# Fitting a nanobody to an acidic helical surface

The DUF1048 domain-containing protein from Weissella posed a problem of mixed chemistry. Its largely helical site set aspartates and glutamates among hydrophobic side chains, so a binder had to cover nonpolar surface without stranding charged groups away from water. All structures and binding effects described here were computed, not measured.

Target sequence: MNLMNTFTKQLNEKKEYRAMVKRAEKLPADYFHAFKAIQSYAFTMGTIDWHLFDDVIDLLELGAAEQKPVKMIVGDDVAAFVDELIGEDRYDWQAKYRQRLNDYFKNR

Starting nanobody (VHH): DVQLQASGGGSVQAGGSLRLSCVASQNISTNGPSGWYRQVPGSQRERVALIFGKNALYAGSVEGRFTISRDNAKNSIYLQMNNLKPEDSAVYYCRARRFDEYWGQGTQVTVSS

In silico complex, binder last:
């Protein structure tokens, strides 16, 4: 029962992630390229919280709808922009994954 | 759960001002975008103003007239609406996100000509 619930949650999260990526693909080209660059940076920095990407898309969609240049949305220091969105929640995610790893071995 | 309580709506004549408030029932991180959306019956909910970190982004229709701000000590997000126009009439919803998305219940703004 718990394994089936966990499996179902993982499938739902994958569906949500794919929907988010498809949403990003609908952005105008300059905005989509910005999204991809941000996504690459975030993965390189070890980010595992895909909510960051949904937040980025929200901002890019608003900016694109108002025809604001990408630089007006993300600023000159795009890495600082992304780091601000990650914020202190990065620590919380790391703690959760550490606990999940330890719990795996406790339940074996 | 976190609840967001939106308030400050009302009726005002064109050119007037209103200040919307959104108070969270618990402390939430606001590093991710938080903000205000609005909806007229029969239309999709649209983004009005987003605040993230030290930055804000506005819909073009409200830029220069609306100002979003945040007071983390009070767990509150505000929208100062100046020079209101009849087309600003809508139900205004606040939204916050950290891991989960949270929405306020809405506050009606009605601007008469």
């Amino acid at each position: 029962m718990n394994l089936m619930n966990t499996f179902t949650k993982q499938l739902n999260e994958k569906k949500e992630y794919r929907a988010m990526v498809k949403r990003a693909e609908k952005l105008p080209a300059d905005y989509f390229h910005a999204f991809k660059a941000i996504q690459s940076y975030a993965f390189t920095m070890g980010t595992i919280d895909w909510h960051l990407f949904d937040d980025v898309i929200d901002l890019l969609e608003l900016g694109a709808a108002e025809q604001k240049p990408v630089k007006m949305i993300v600023g000159d220091d795009v890495a600082a922009f992304v780091d601000e969105l990650i914020g202190e929640d990065r620590y919380d995610w790391q703690a959760k994954y550490r606990q999940r790893l330890n719990d795996y071995f406790k339940n074996r | 759960d976190v609840q967001l309580q939106a308030s400050g709506g009302g009726s005002v004549q064109a050119g007037g001002s209103l200040r919307l408030s959104c108070v969270a029932s618990q402390n939430i991180s606001t590093n991710g975008p938080s903000g205000w959306y609005r909806q007229v019956p029969g239309s999709q909910r649209e983004r009005v103003a987003l605040i993230f970190g030290k930055n804000a982004l506005y819909a073009g229709s409200v830029e220069g007239r609306f100002t979003i701000s945040r007071d983390n000590a009070k767990n509150s997000i505000y929208l100062q609406m100046n020079n209101l126009k009849p087309e600003d009439s809508a139900v205004y919803y606040c939204r916050a996100r950290r891991f989960d998305e949270y929405w306020g219940q809405g506050t009606q703004v009605t601007v008469s000509s």

Residues are numbered sequentially along each chain, not by an antibody scheme. Each mutant was built from the best design so far and compared with it.

## Leucine in place of Ile28, proline in place of Gly32

Both mutations lay in CDR1, whose original contacts were unknown because the starting nanobody could not be placed reliably. The mutant was superior by the score, and both were kept. Leu28 made no lasting contact, while Pro32 grazed the target's Asp55 and Leu85. Proline may have stiffened the loop, but neither mutation could be credited alone.

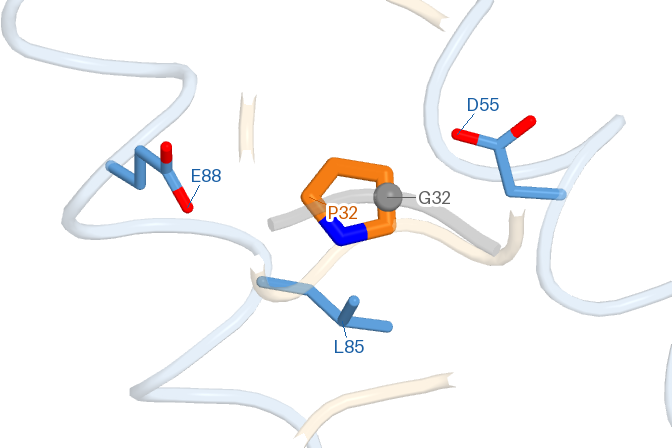
Proline in place of Gly32 near target Asp55, Leu85 and Glu88, with the old residue gray, the new orange and the target's residues blue. Dashes in these pictures mark polar contacts in a single prediction; the text counts only contacts that most of the models share.

## Isoleucine in place of Phe99

Phe99, in CDR3, rested against the target's Asp92. With isoleucine there, predicted binding was essentially unchanged, and phenylalanine stayed. Ile99 reached target Trp93 and Lys96 as well as Asp92, so touching more residues brought no evident benefit.

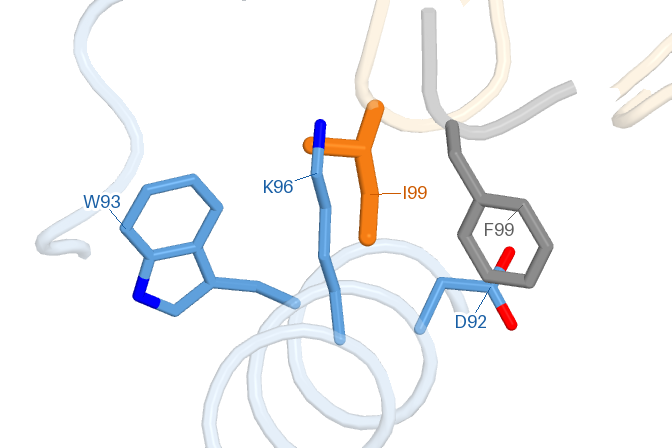
Isoleucine in place of Phe99, with target Asp92, Trp93 and Lys96.

## Leucine in place of Tyr58 and of Arg97

Tyr58, in CDR2, brushed the target's Leu62 and Glu66, while Arg97, in CDR3, formed a salt bridge with its Asp55. Predicted affinity fell sharply, and both mutations were discarded. No dependable binding orientation remained. Losing a positive charge beside an acidic surface was a plausible cause, although the tyrosine may also have mattered.

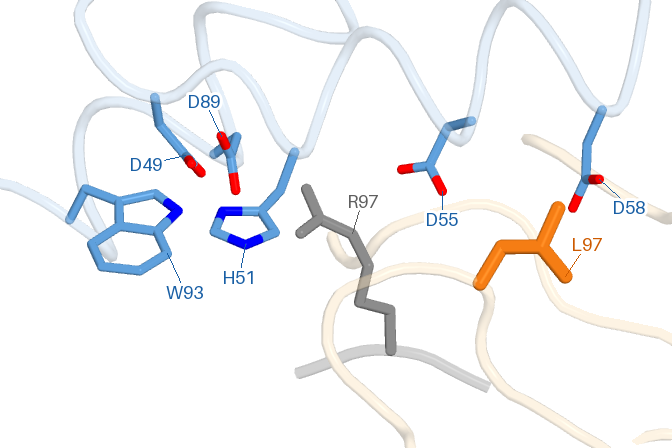
Leucine in place of Arg97, overlaid on the earlier pose, with target residues including His51, Asp55 and Asp58.

## Threonine in place of Asn55

Asn55, in CDR2, had no consistent partner on the target. Threonine improved predicted binding and was carried forward. It lay against target Ile73 and hydrogen-bonded to that residue's backbone, a double role suited to a side chain bearing both a methyl and a hydroxyl. The binder's Phe52 and Leu57 also gained contacts with target Asp55 and Leu59, respectively.

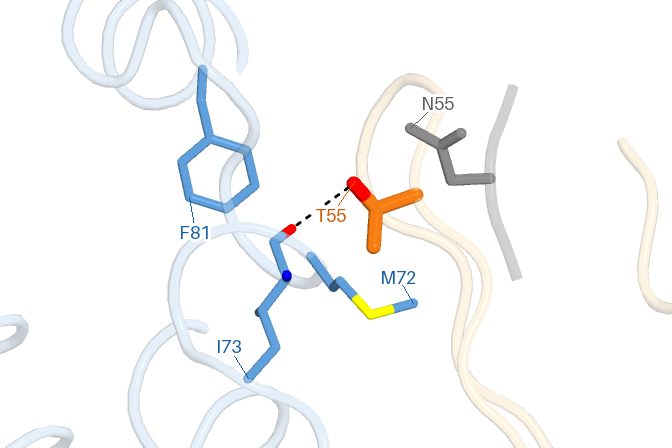
Threonine in place of Asn55, with target Met72, Ile73 and Phe81.

## Lysine in place of Leu57

Leu57, in CDR2, sat against the target's Leu59, Leu62 and Ile73. The lysine mutant was far inferior by the score and was dropped. It could no longer be positioned with confidence, probably because a charge had been pushed into a hydrophobic patch.

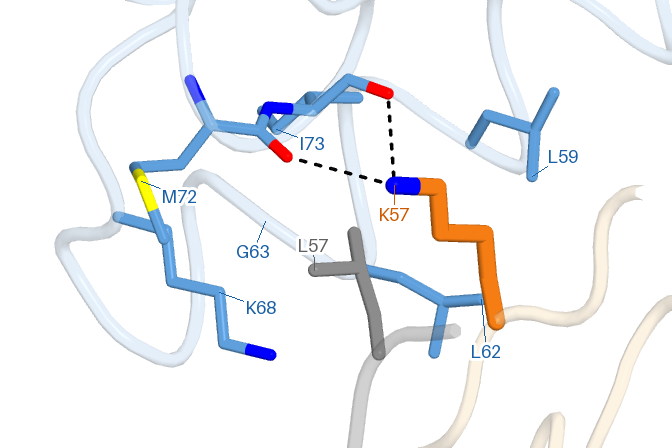
Lysine in place of Leu57, with target residues including Leu59, Leu62 and Ile73.

## Lysine in place of Leu28

Leu28, in CDR1, had no stable target contact. Lysine left predicted affinity about level and was not adopted. It found no partner either, and although contacts changed elsewhere, including loss of a salt bridge from binder Arg95 to target Asp55, the position appeared tolerant.

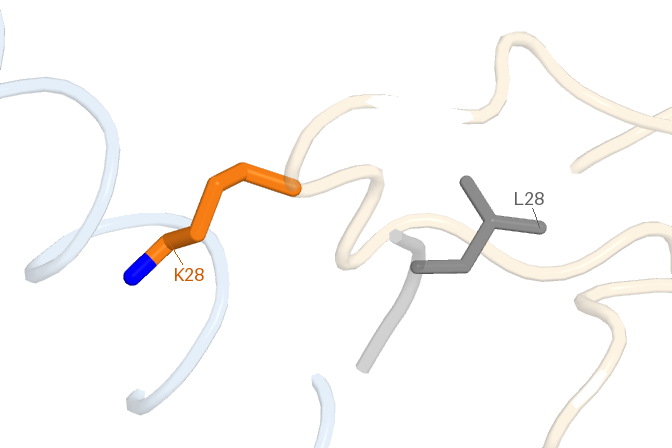
Lysine in place of Leu28, with the old binder overlaid on the new pose and no target residue near enough to draw.

## Serine in place of Ala59

Ala59, in CDR2, only skimmed the target's Leu62 and Glu66. Serine made no appreciable difference to predicted binding, so alanine remained. The same light contacts persisted, suggesting that the hydroxyl had little to do.

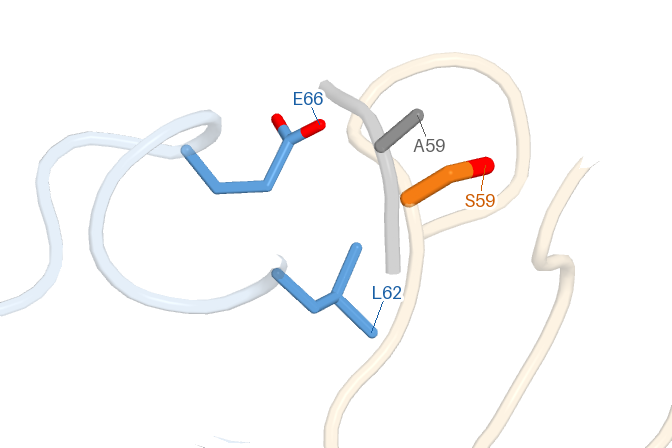
Serine in place of Ala59, with target Leu62 and Glu66.

## Leucine in place of Phe52

Phe52, in CDR2, pressed against the target's Asp55, Leu59, Phe81 and Leu85. Predicted affinity rose greatly with leucine, and this mutant became the best design so far. Leucine kept those partners and added target Val56, while binder Thr55 reached target Leu59 and framework Arg47 met target Glu61 and Leu62. The smaller side chain probably seated more deeply than the flat ring, drawing its neighbours in.

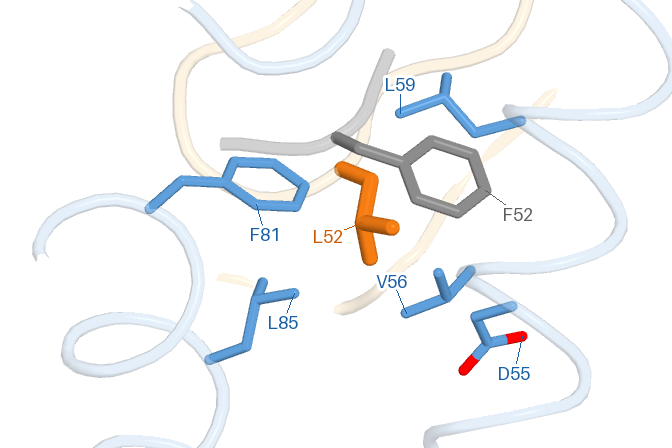
Leucine in place of Phe52, with target Asp55, Val56, Leu59, Phe81 and Leu85.

## Glycine in place of Pro33

Pro33, in CDR1, leaned on the target's Asp55. Predicted binding held steady with glycine, and proline was retained. Gly33 hydrogen-bonded to the same aspartate through its backbone, apparently an even exchange.

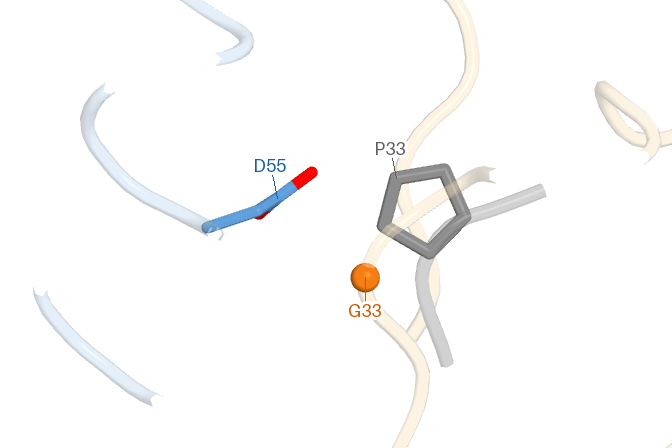
Glycine in place of Pro33, with target Asp55.

## Glycine in place of Pro32

Pro32 by now made no persistent target contact. Restoring the original glycine left predicted affinity much the same, so proline stayed. Gly32 grazed target Glu88, to which binder Thr30 and Asn31 formed hydrogen bonds, while binder Arg47 and Lys54 lost packing. These changes may have cancelled out; at this stage proline seemed dispensable.

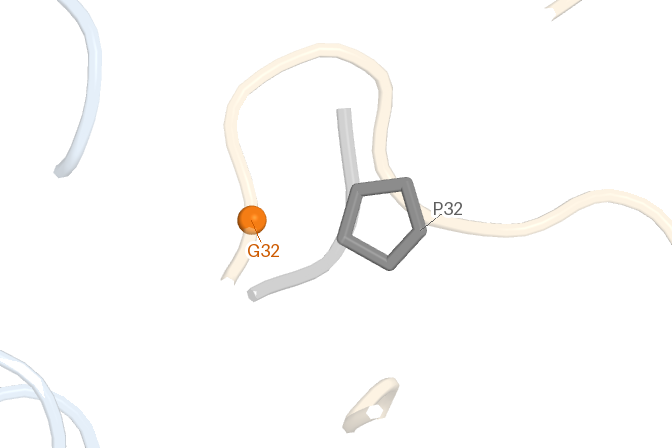
Glycine in place of Pro32, with no target residue within drawing range.

## Asparagine in place of Ser29

Ser29, in CDR1, hydrogen-bonded to the target's Asp92. The asparagine mutant was equivalent by the score and was set aside. The bond disappeared without replacement, so it had probably been worth little, as is common where water competes.

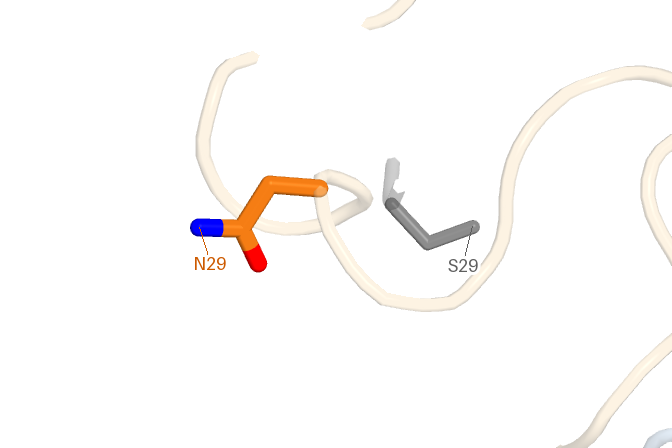
Asparagine in place of Ser29, with the old binder overlaid on the new pose and no target residue nearby.

## Glycine in place of Phe99

Phe99 now lay against the target's Asp92, Trp93 and Lys96. Glycine improved predicted binding and was kept. It only brushed target His51, while binder Thr30 came to rest on target Asp92. The contacts did not explain the gain, but glycine may have given CDR3 a freedom that neither phenylalanine nor isoleucine allowed.

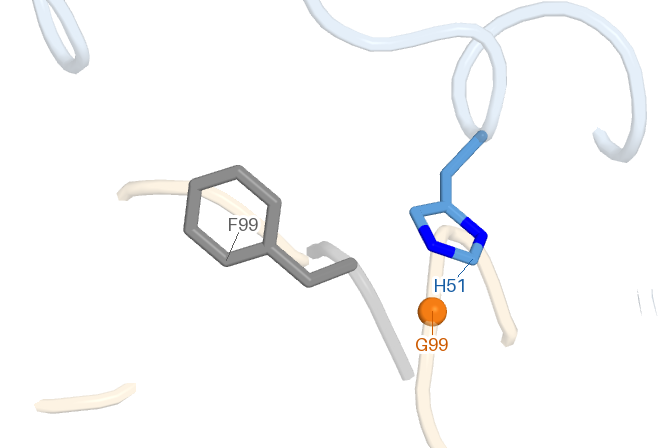
Glycine in place of Phe99 near target His51, with the old binder overlaid on the new pose.

## Glycine in place of Ala59, asparagine in place of Arg98

Ala59 still skimmed the target's Leu62 and Glu66. Arg98, in CDR3, packed along target His51, Leu52 and Asp55 and formed a salt bridge with that aspartate. Predicted binding was reduced, and neither mutation was retained. Gly59 kept the light contacts, whereas Asn98 held none, and a new salt bridge from binder Arg95 to target Asp58 did not compensate. Losing Arg98 was the likelier cause, though it was never tested alone.

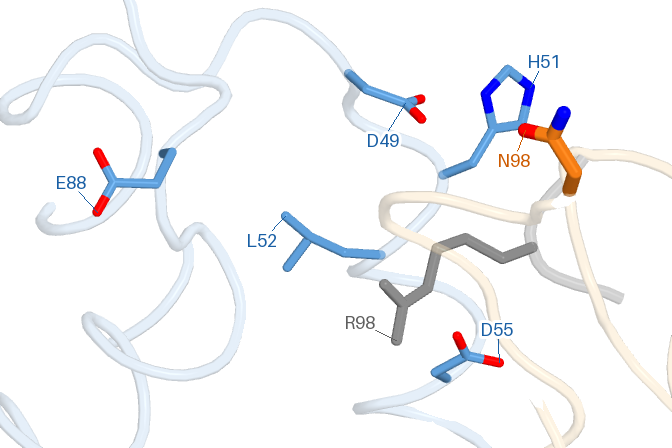
Asparagine in place of Arg98, with target residues including His51, Leu52 and Asp55.

## Phenylalanine in place of Leu57

Leu57 bridged the target's Leu59, Leu62 and Ile73. With phenylalanine, predicted affinity fell steeply, so leucine stayed. The binder shifted, the ring touched only target Leu59, and binder Leu50 and Leu52 each lost a hydrophobic contact. Together with the lysine mutant, this suggested that the position required both nonpolar character and the proper shape.

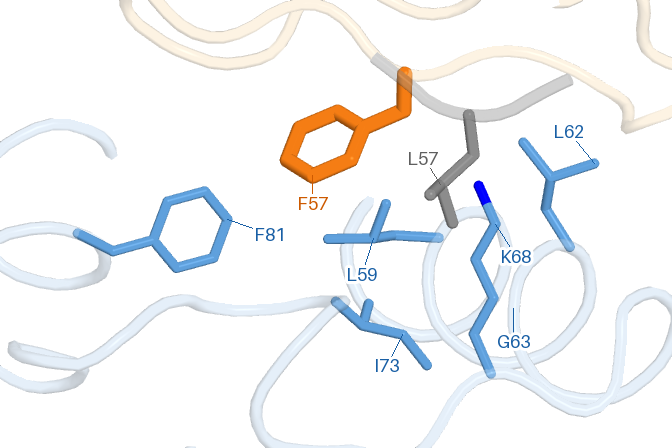
Phenylalanine in place of Leu57, with target residues including Leu59, Leu62 and Ile73.

## Isoleucine in place of Leu52

The binder's Leu52 contacted target Asp55, Val56, Leu59, Phe81 and Leu85. Its isomer was inferior by the score and was rejected. Ile52 missed target Val56 and Phe81, the binder moved, and its Arg97 lost a salt bridge to target Asp58. Branching nearer the backbone presumably fitted this hollow less well, as had phenylalanine's ring.

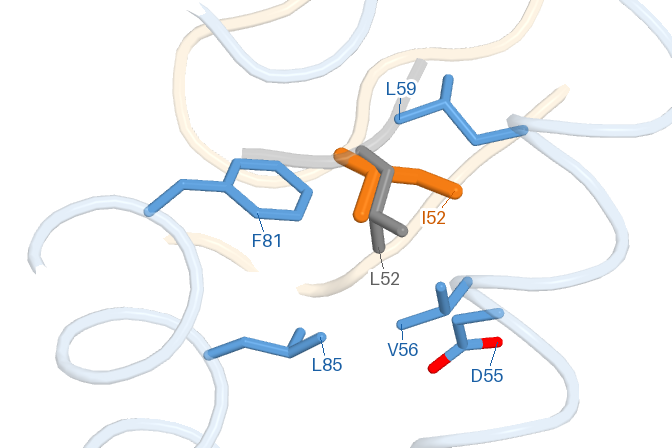
Isoleucine in place of Leu52, with target Asp55, Val56, Leu59, Phe81 and Leu85.

## Lysine in place of Arg97

Arg97 now paired with the target's Asp58, while lying near the like charge of its Arg23. Lysine greatly reduced predicted binding and was not kept. In a displaced pose, it paired with target Asp55 instead and hydrogen-bonded to the backbone of target His51, which binder Arg98 no longer packed against. Charge alone seemed insufficient; arginine's reach and broad guanidinium group probably mattered.

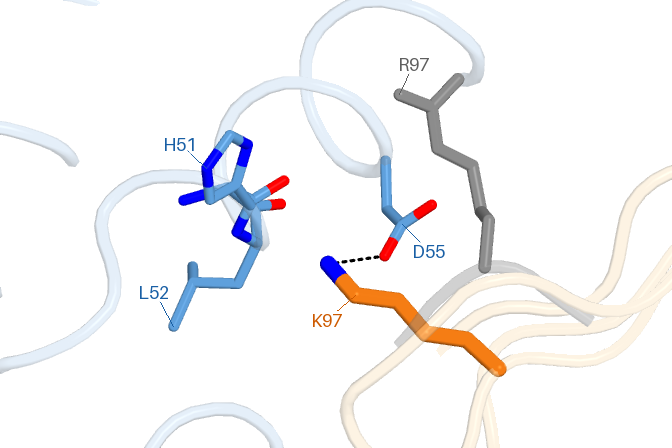
Lysine in place of Arg97 near target His51, Leu52 and Asp55, with the old binder overlaid on the new pose.

## Aspartate in place of Leu50

Leu50, in CDR2, covered the target's Asp58, Leu59 and Leu62. Predicted affinity fell markedly with aspartate, and leucine was retained. Asp50 touched only target Leu62, and binder Thr55 lost its packing against target Ile73. A carboxylate likely suited neither the leucines nor the neighbouring acid.

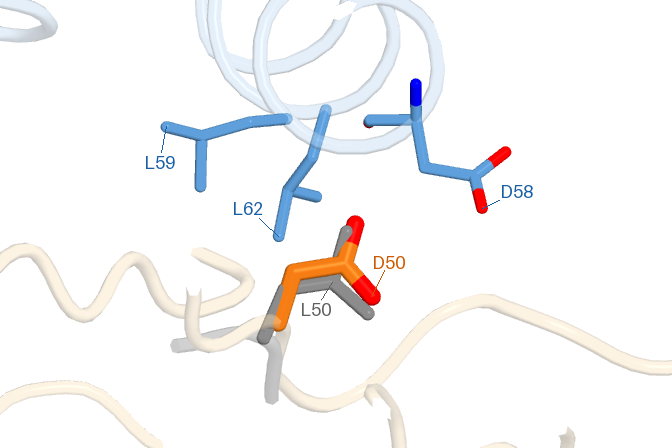
Aspartate in place of Leu50, with target Asp58, Leu59 and Leu62.

## Glycine in place of Thr55

Thr55 nestled against the target's Leu59 and Ile73, hydrogen-bonding to the latter's backbone. The glycine mutant was greatly inferior by the score and was discarded. Like the original asparagine, glycine held no contact. The binder shifted, its Leu52 leaving target Val56 and its Leu57 leaving target Ile73, which suggested that threonine had steadied the whole loop.

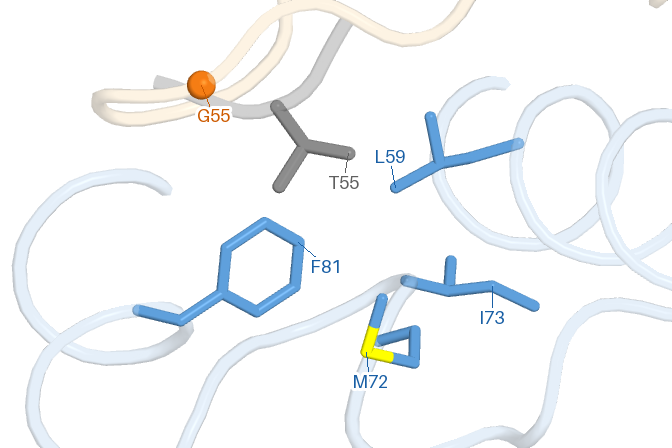
Glycine in place of Thr55, with target Leu59, Met72, Ile73 and Phe81.

## The resulting design

The best design overall carried Leu28, Pro32, Leu52, Thr55 and Gly99. It was far superior to the starting nanobody by the score, and its interface was modelled with confidence.

Final sequence: DVQLQASGGGSVQAGGSLRLSCVASQNLSTNPPSGWYRQVPGSQRERVALILGKTALYAGSVEGRFTISRDNAKNSIYLQMNNLKPEDSAVYYCRARRGDEYWGQGTQVTVSS

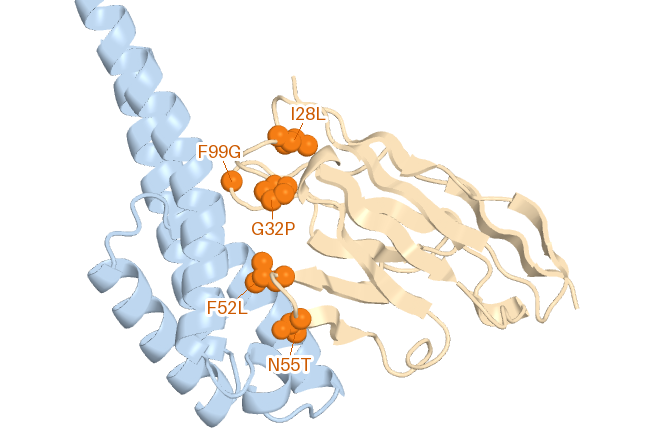
The final complex, with the target pale blue, the binder pale orange and the mutated side chains as orange spheres.

## What the target asked of a binder

The predictions favored a closely fitted hydrophobic core supplied by CDR2. Binder leucines 50, 52 and 57 shared target Leu59 and between them covered target Val56, Leu62, Ile73, Phe81 and Leu85. Binder Thr55 added packing and a hydrogen bond to the backbone of target Ile73. Beside this core, they favored arginine at binder position 97 and, less certainly, at 98, paired with target Asp58 and Asp55 respectively. Glycine was preferred at binder position 99, while the single substitutions tried at 28, 29, 32, 33 and 59 mattered little.

The predictions argued against aspartate at binder position 50, lysine at 57, aromatic rings at 52 or 57, and removal of the side chain at 55. Even isoleucine at 52 and lysine at 97 were disfavored, so the modelled interface depended on side-chain shape as well as on hydrophobicity and charge.